The target is an acetyltransferase (GNAT) family protein from Flavobacteriaceae.

Target sequence: MMVRLLETEHSKEAFEIIQAVVSQIRERNLDQWDELYPTQQIIINDISQQHAYGYFLDEKLVGYMALNEAYDVEYDEVPWKTTGKFLVVHRLSVHPNVQKVGVAKAMMQAVETIALENNYDCLRFDCFTKNDIANQFYQKLGFESPGNVFFRKGEFYCYEKQLR

Starting minibinder sequence: QRRRISEAEFRRLAREYLARNVPDGSRYRESAFRAAMRLYEQLRARYGDVLPESAFRAAVEEREARGLSRGVIVQEFLAALLQ

The two are predicted to dock like this:
Amino acid sequence: MMVRLLETEHSKEAFEIIQAVVSQIRERNLDQWDELYPTQQIIINDISQQHAYGYFLDEKLVGYMALNEAYDVEYDEVPWKTTGKFLVVHRLSVHPNVQKVGVAKAMMQAVETIALENNYDCLRFDCFTKNDIANQFYQKLGFESPGNVFFRKGEFYCYEKQLR
Amino acid sequence: QRRRISEAEFRRLAREYLARNVPDGSRYRESAFRAAMRLYEQLRARYGDVLPESAFRAAVEEREARGLSRGVIVQEFLAALLQ
């Protein structure tokens, strides 16, 4: 499978994807990510906890995400409509050089498979309200927004999808 | 003597911080306040009824390392509380 659990040796390459994405979105006047989040230590911790997944194209790591049950405390105030055991998607990133070849879609399809195989009932995550490209992408994949949260960088749409 | 923070003191400080930094009438002011008090309760369950500043510092460090520090409470209010 092109989506695989990452290991310690992938840490540098994974953070390089994050850095490339930060540079790309800043050119679009999006400042949702900076030196305070996501940090290299967060990536190292995602991997060491076996929460980090990578997308590989010709053995090159080109996509990154973390899947776990952790969430910022602000999620407690969101009127989630999904029920059951939830999996949270974090830090979904695709290297700018390959963003138009369907990697993000393939990664989100893999998330649904991973969730079902591990007995999760639904998915939850959030996206910066100013990131129109990402928000349109998630809406086209059938995610619905039950409400918003505020983080340090501004307002984020929450997204959810019932899988079973 | 290092500062120890009761629930009443934490509540007052959180209210004051949010009143200064979240616009009046914002639906997020009360939601952020509830998030702050939920964090206090989690720490109280772990460390006891009157919390030392070191408990809050540890909570900030843990959340930053895990990527759970995007919120105003963790990044800004607790930083102001800890000086």

All structures and binding effects described here are computed predictions, and experiments might show something different.

## Mutant 1: Arg34Leu and Leu68Met

Editing the binder with Arg34Leu and Leu68Met makes the modelled interaction much weaker than in the starting design. Arg34, in helix 2, forms a salt bridge with target Glu77, which leucine cannot do. Leu68, in a loop, rests against target Ala70 and Tyr71. The mutant cannot be placed reliably on the target, so its contacts are unknown, and neither edit can be blamed alone.

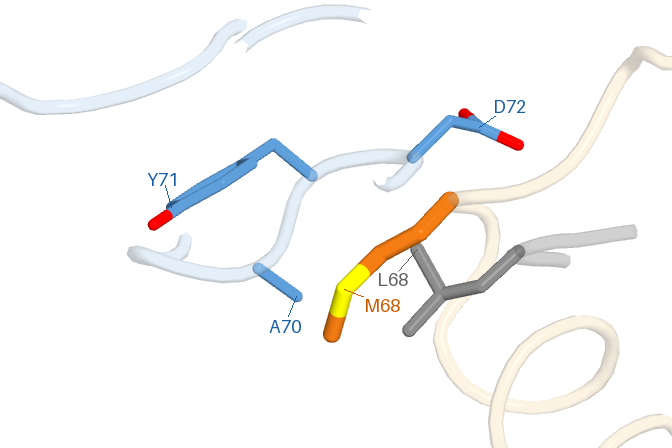
Leu68Met, overlaid on the starting pose near target Ala70, Tyr71 and Asp72, with the old side chain gray, the new one orange and target residues blue. Here and below, any dashes link polar atoms that lie close in one sampled model; only those that persist from model to model count as bonds in the text.

## Mutant 2: Arg70Gln

With Arg70Gln, the modelled interaction gets weaker. The binder's loop residue Arg70 forms salt bridges with target Asp72 and Asp126, lies against Tyr37 and Phe151, and makes backbone hydrogen bonds with Asp72 and Arg152. Glutamine retains only the Phe151 contact and a hydrogen bond to Asp126. New contacts elsewhere do not compensate, suggesting that these two aspartates favor a positive partner.

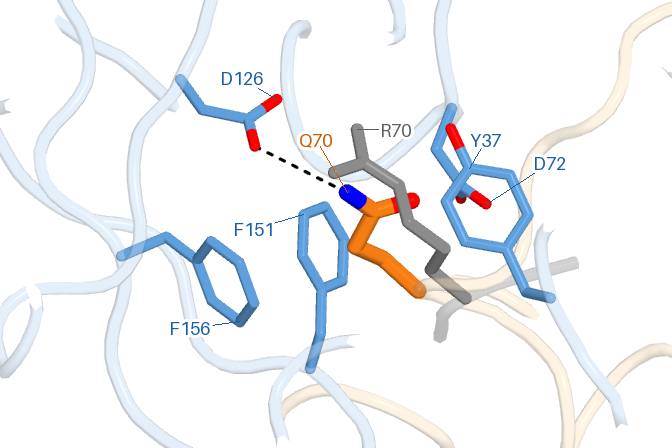
Arg70Gln among target Tyr37, Asp72, Asp126 and Phe151.

## Mutant 3: Leu68Tyr

Leu68Tyr greatly weakens the modelled interaction. The binder's leucine fits against target Ala70 and Tyr71, whereas the tyrosine mutant has no dependable binding arrangement. A larger, rigid ring may be hard to accommodate here.

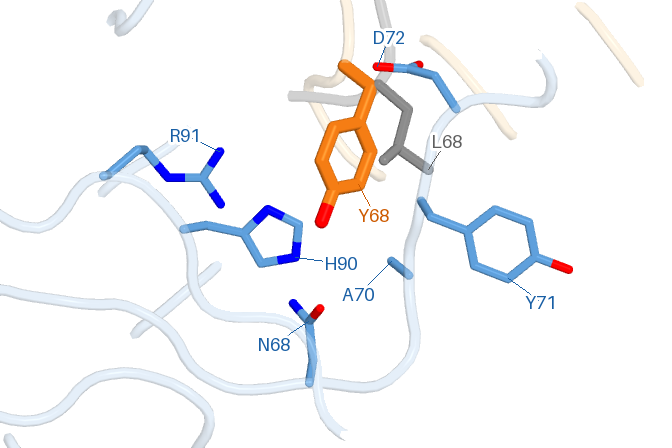
Leu68Tyr near target Ala70, Tyr71, Asp72 and His90.

## Mutant 4: Arg34Tyr and Ala65Asp

Together, Arg34Tyr and Ala65Asp leave the modelled interaction far weaker. Binder Tyr34 still touches target Glu77, but a hydrogen bond replaces the salt bridge. In helix 3, the backbone hydrogen bond from binder position 65 moves from target Asn45 to Gln49. The whole binder shifts, and its Arg70 loses the backbone bond to target Arg152. Removing a positive charge and adding a negative one may both be costly on this acidic surface, but their effects cannot be separated.

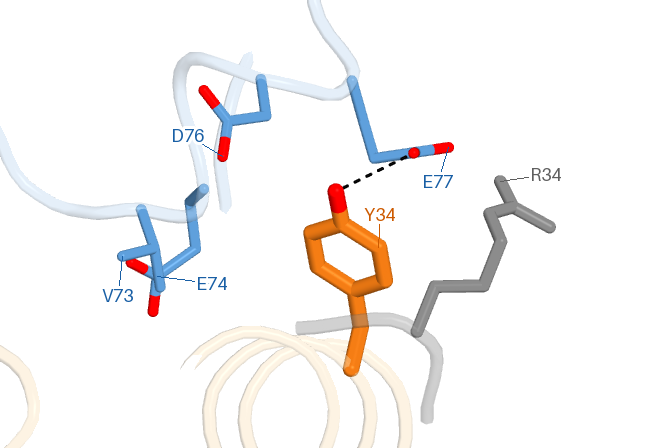
Arg34Tyr beside target Val73, Glu74, Asp76 and Glu77.

## Mutant 5: Arg38Gln and Arg70Glu

Arg38Gln with Arg70Glu gives a much weaker modelled interaction. In the running best, binder Arg38 lies against target Val73 and Asp76, while the mutant's position is too uncertain to assign contacts. Placing glutamate by target Asp72 and Asp126 would probably turn attraction into repulsion, consistent with mutant 2, although Arg38Gln may contribute.

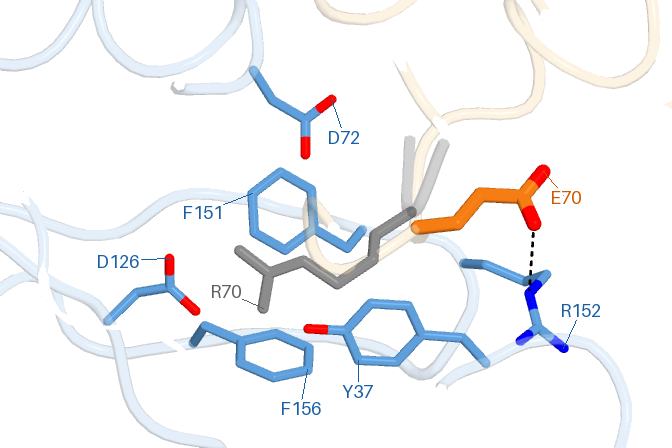
Arg70Glu with target Tyr37, Asp72, Asp126, Phe151 and Arg152.

## Mutant 6: Gly67Ala

After Gly67Ala, the modelled interaction is far weaker, and the starting design remains the running best. The binder's loop glycine only grazes target Tyr37, Ile42, Asp72 and Arg91, yet adding a methyl group leaves no trustworthy placement. The loop may need a backbone shape that glycine adopts easily, or there may be no room for a side chain.

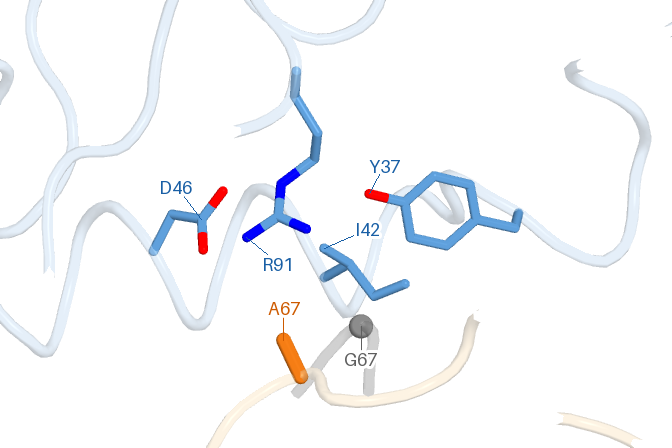
Gly67Ala near target Tyr37, Ile42, Asp46 and Arg91.

## Mutant 7: Arg66Leu

Arg66Leu makes the modelled interaction stronger, and this mutant becomes the running best. The arginine in binder helix 3 only brushes target Ile42, Ala70 and Arg91, while leucine settles against Ala70. A nonpolar side chain plausibly suits that alanine and avoids a like charge near Arg91. Elsewhere, binder Tyr28 gains contact with target Arg152, binder Ser31 hydrogen-bonds to the backbone of target Phe150, and the backbone of binder Ala65 bonds to target Gln49.

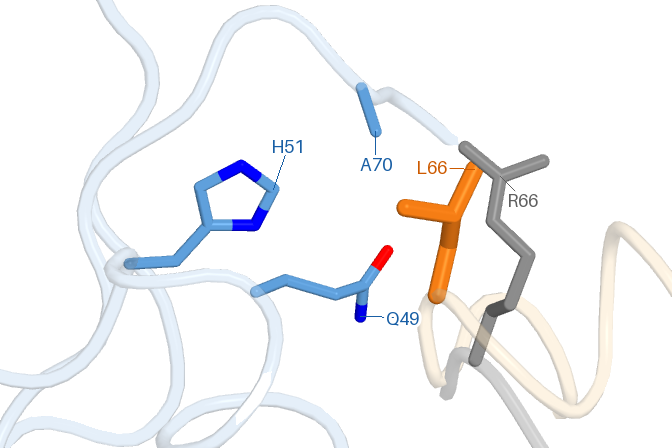
Arg66Leu beside target Gln49, His51 and Ala70.

## Mutant 8: Val72Glu

Adding Val72Glu strengthens the modelled interaction, so it is carried forward with Arg66Leu. The binder's loop valine touches target Arg152. Glutamate keeps that contact, reaches target Phe151 and hydrogen-bonds to the Arg152 backbone. Binder Gly71 also gains a backbone bond to Arg152, as binder Arg70 loses one. The added packing and bonding seem to outweigh the nearby negative charge of target Glu74.

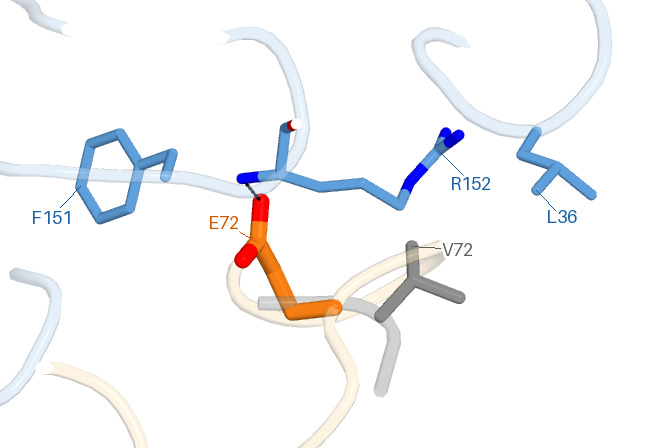
Val72Glu with target Leu36, Phe151 and Arg152.

## Mutant 9: Arg27Leu and Leu66Ile

When Arg27Leu and Leu66Ile are added, the modelled interaction gets weaker. Binder position 27, in helix 2, still touches target Phe150. Binder position 66 still touches target Ala70, but loses a backbone hydrogen bond to target Arg91 present in the running best. Isoleucine's branching near the backbone could be responsible, as could the loss of Arg27's charge.

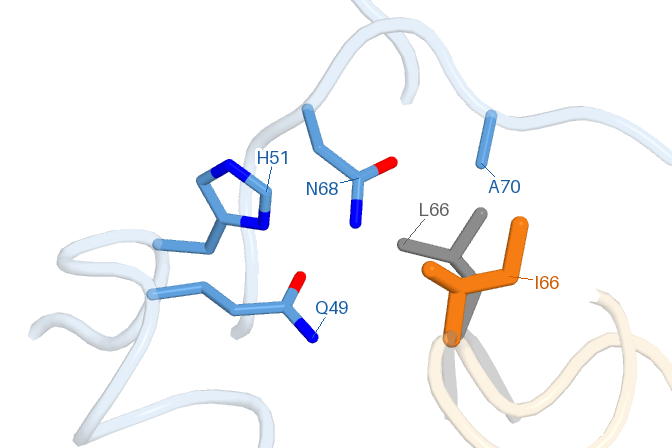
Leu66Ile near target Gln49, His51, Asn68 and Ala70.

## Mutant 10: Leu68Tyr

Leu68Tyr, now tried alongside Leu66 and Glu72, again weakens the modelled interaction. Tyrosine keeps leucine's contacts with target Ala70, Tyr71 and Asp72 and adds a hydrogen bond to the Tyr71 backbone. However, binder Gly71 loses its bond to target Arg152, suggesting that fitting the ring disturbs the rest of the loop.

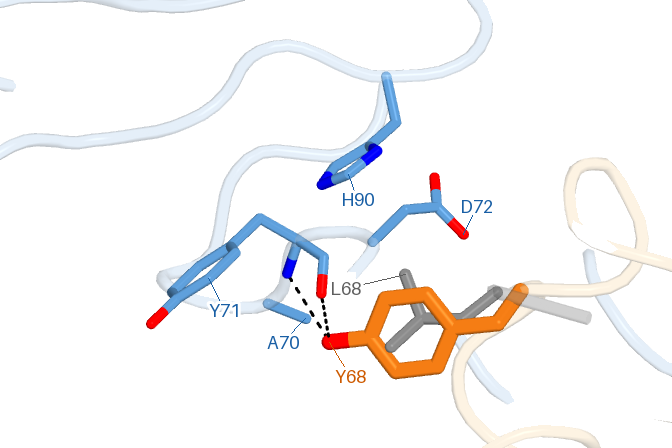
Leu68Tyr beside target Ala70, Tyr71, Asp72 and His90.

## Mutant 11: Ser31Phe and Gly71Trp

The pair Ser31Phe and Gly71Trp weakens the modelled interaction sharply. In the running best, binder Ser31 lightly touches target Glu74 and Phe150, and binder Gly71 bonds through its backbone to target Arg152. No reliable complex emerges for the mutant. Either large ring could crowd a place where the two chains approach closely.

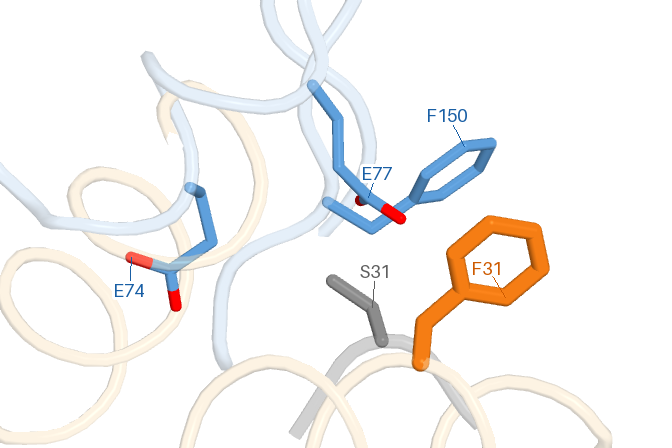
Ser31Phe, overlaid on the running best's pose near target Glu74, Glu77 and Phe150.

## Mutant 12: Gln42Arg and Ala65Arg

With Gln42Arg and Ala65Arg, the modelled interaction gets stronger, and both edits join the running best. In binder helix 2, Gln42 scarcely reaches target Val73 and Asp76. Arginine forms a salt bridge with Asp76, lies against target Tyr71 and Val73, and hydrogen-bonds to Tyr71.

Binder Ala65 makes backbone bonds to target Asn45 and Gln49. Arginine keeps only the latter, but adds packing and a side-chain hydrogen bond to Gln49. Greater reach and a positive charge could help at both sites, though neither edit is tested alone.

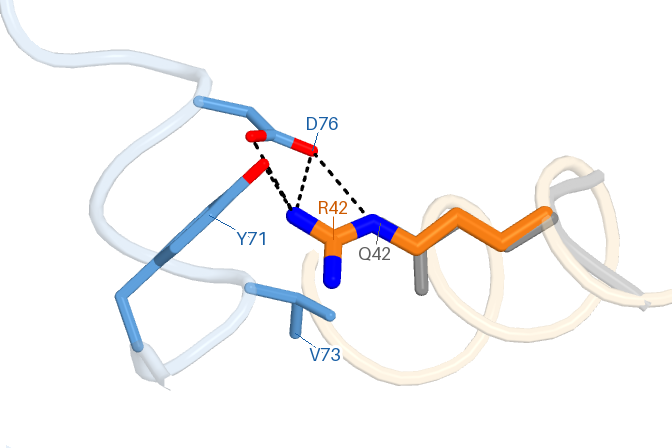
Gln42Arg beside target Tyr71, Val73 and Asp76.

## Mutant 13: Leu68Phe

Leu68Phe yields a weaker modelled interaction than the running best. The ring retains contact with target Ala70, Tyr71 and Asp72 and extends to His90. Binder Arg65 gains contact with target Asn45 but loses its backbone bond to Gln49, and binder Arg70 comes away from target Phe151. Since phenylalanine lacks tyrosine's hydroxyl, the ring itself is the likely shared problem.

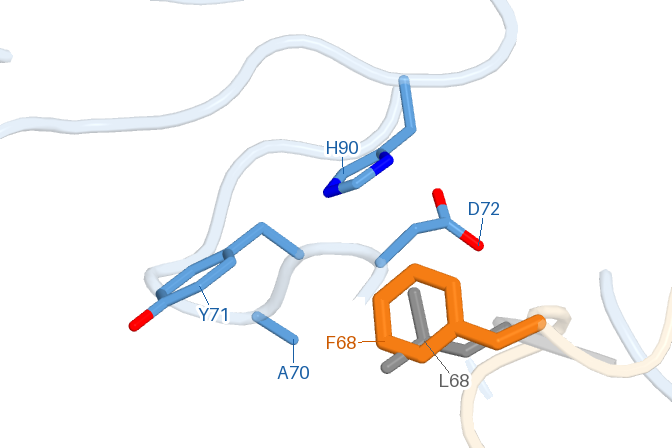
Leu68Phe with target Ala70, Tyr71, Asp72 and His90.

## Mutant 14: Ala35His

Under Ala35His, the modelled interaction becomes weaker. The alanine in binder helix 2 sits against target Glu74. Histidine adds a hydrogen bond to it and touches target Val73, while binder Arg42 loses its packing against target Tyr71. The contacts do not clearly explain the result, though extra bulk may disturb how the helix sits.

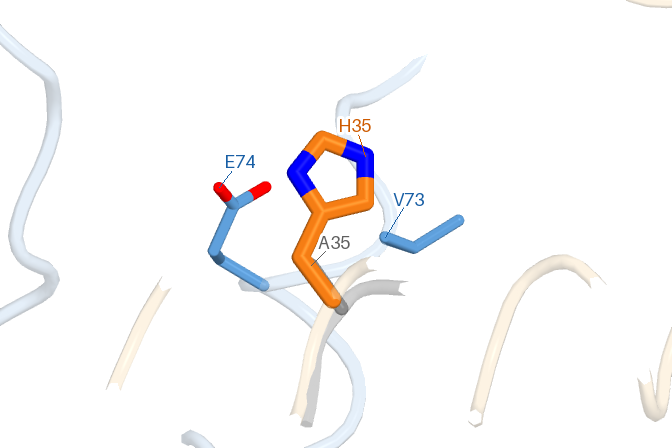
Ala35His near target Val73 and Glu74.

## Mutant 15: Ala35Pro and Glu72Asp

Combining Ala35Pro and Glu72Asp makes the modelled interaction much weaker. Proline still touches target Glu74 but may distort binder helix 2, where Ser31 loses its bond to target Phe150 and Leu39 gains contact with target Val73. The shorter aspartate loses glutamate's contacts with target Phe151 and Arg152 while staying near the like charge of Glu74. Either edit could account for the decline.

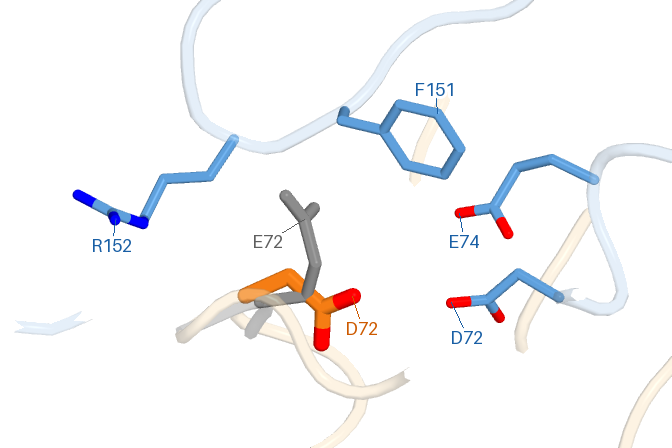
Glu72Asp among target Asp72, Glu74, Phe151 and Arg152.

## What the predictions favor

The overall best is mutant 12, carrying Gln42Arg, Ala65Arg, Arg66Leu and Val72Glu. Its modelled interaction is much stronger than the starting design's, and its interface is predicted with confidence.

Final sequence: QRRRISEAEFRRLAREYLARNVPDGSRYRESAFRAAMRLYERLRARYGDVLPESAFRAAVEERERLGLSRGEIVQEFLAALLQ

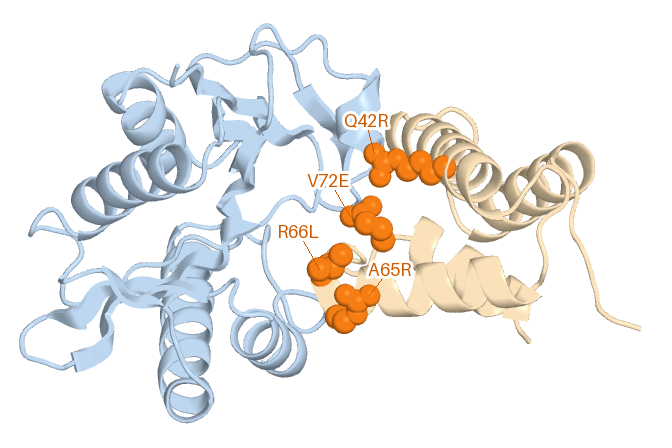
The whole final complex, with the target pale blue, the binder pale orange and side chains that differ from the start as orange spheres.

The predictions favor positive side chains facing the target's acidic residues. Binder Arg70 pairs with target Asp72 and Asp126, Arg34 and Arg38 with target Glu77, Arg42 with target Asp76, and Arg27 with target Glu155. Of these, only Arg70 is tested by a single edit. Binder Arg65 supplies hydrogen bonds to target Gln49.

Around target Ala70 and Tyr71, the models prefer leucines at binder positions 66 and 68. Along target Phe150 to Arg152, the binder's Tyr28 provides packing, Ser31 and Gly71 provide hydrogen bonds, and Glu72 appears long enough to do both.

The predictions argue against aromatic rings at binder position 68, removing the positive charge at 70, and enlarging Gly67 or Ala35. Paired edits suggest, less firmly, keeping binder positions 31 and 71 small, keeping proline out of helix 2 and not shortening Glu72. An extra local contact can accompany a weaker modelled interaction, so each edit needs judging across the whole interface.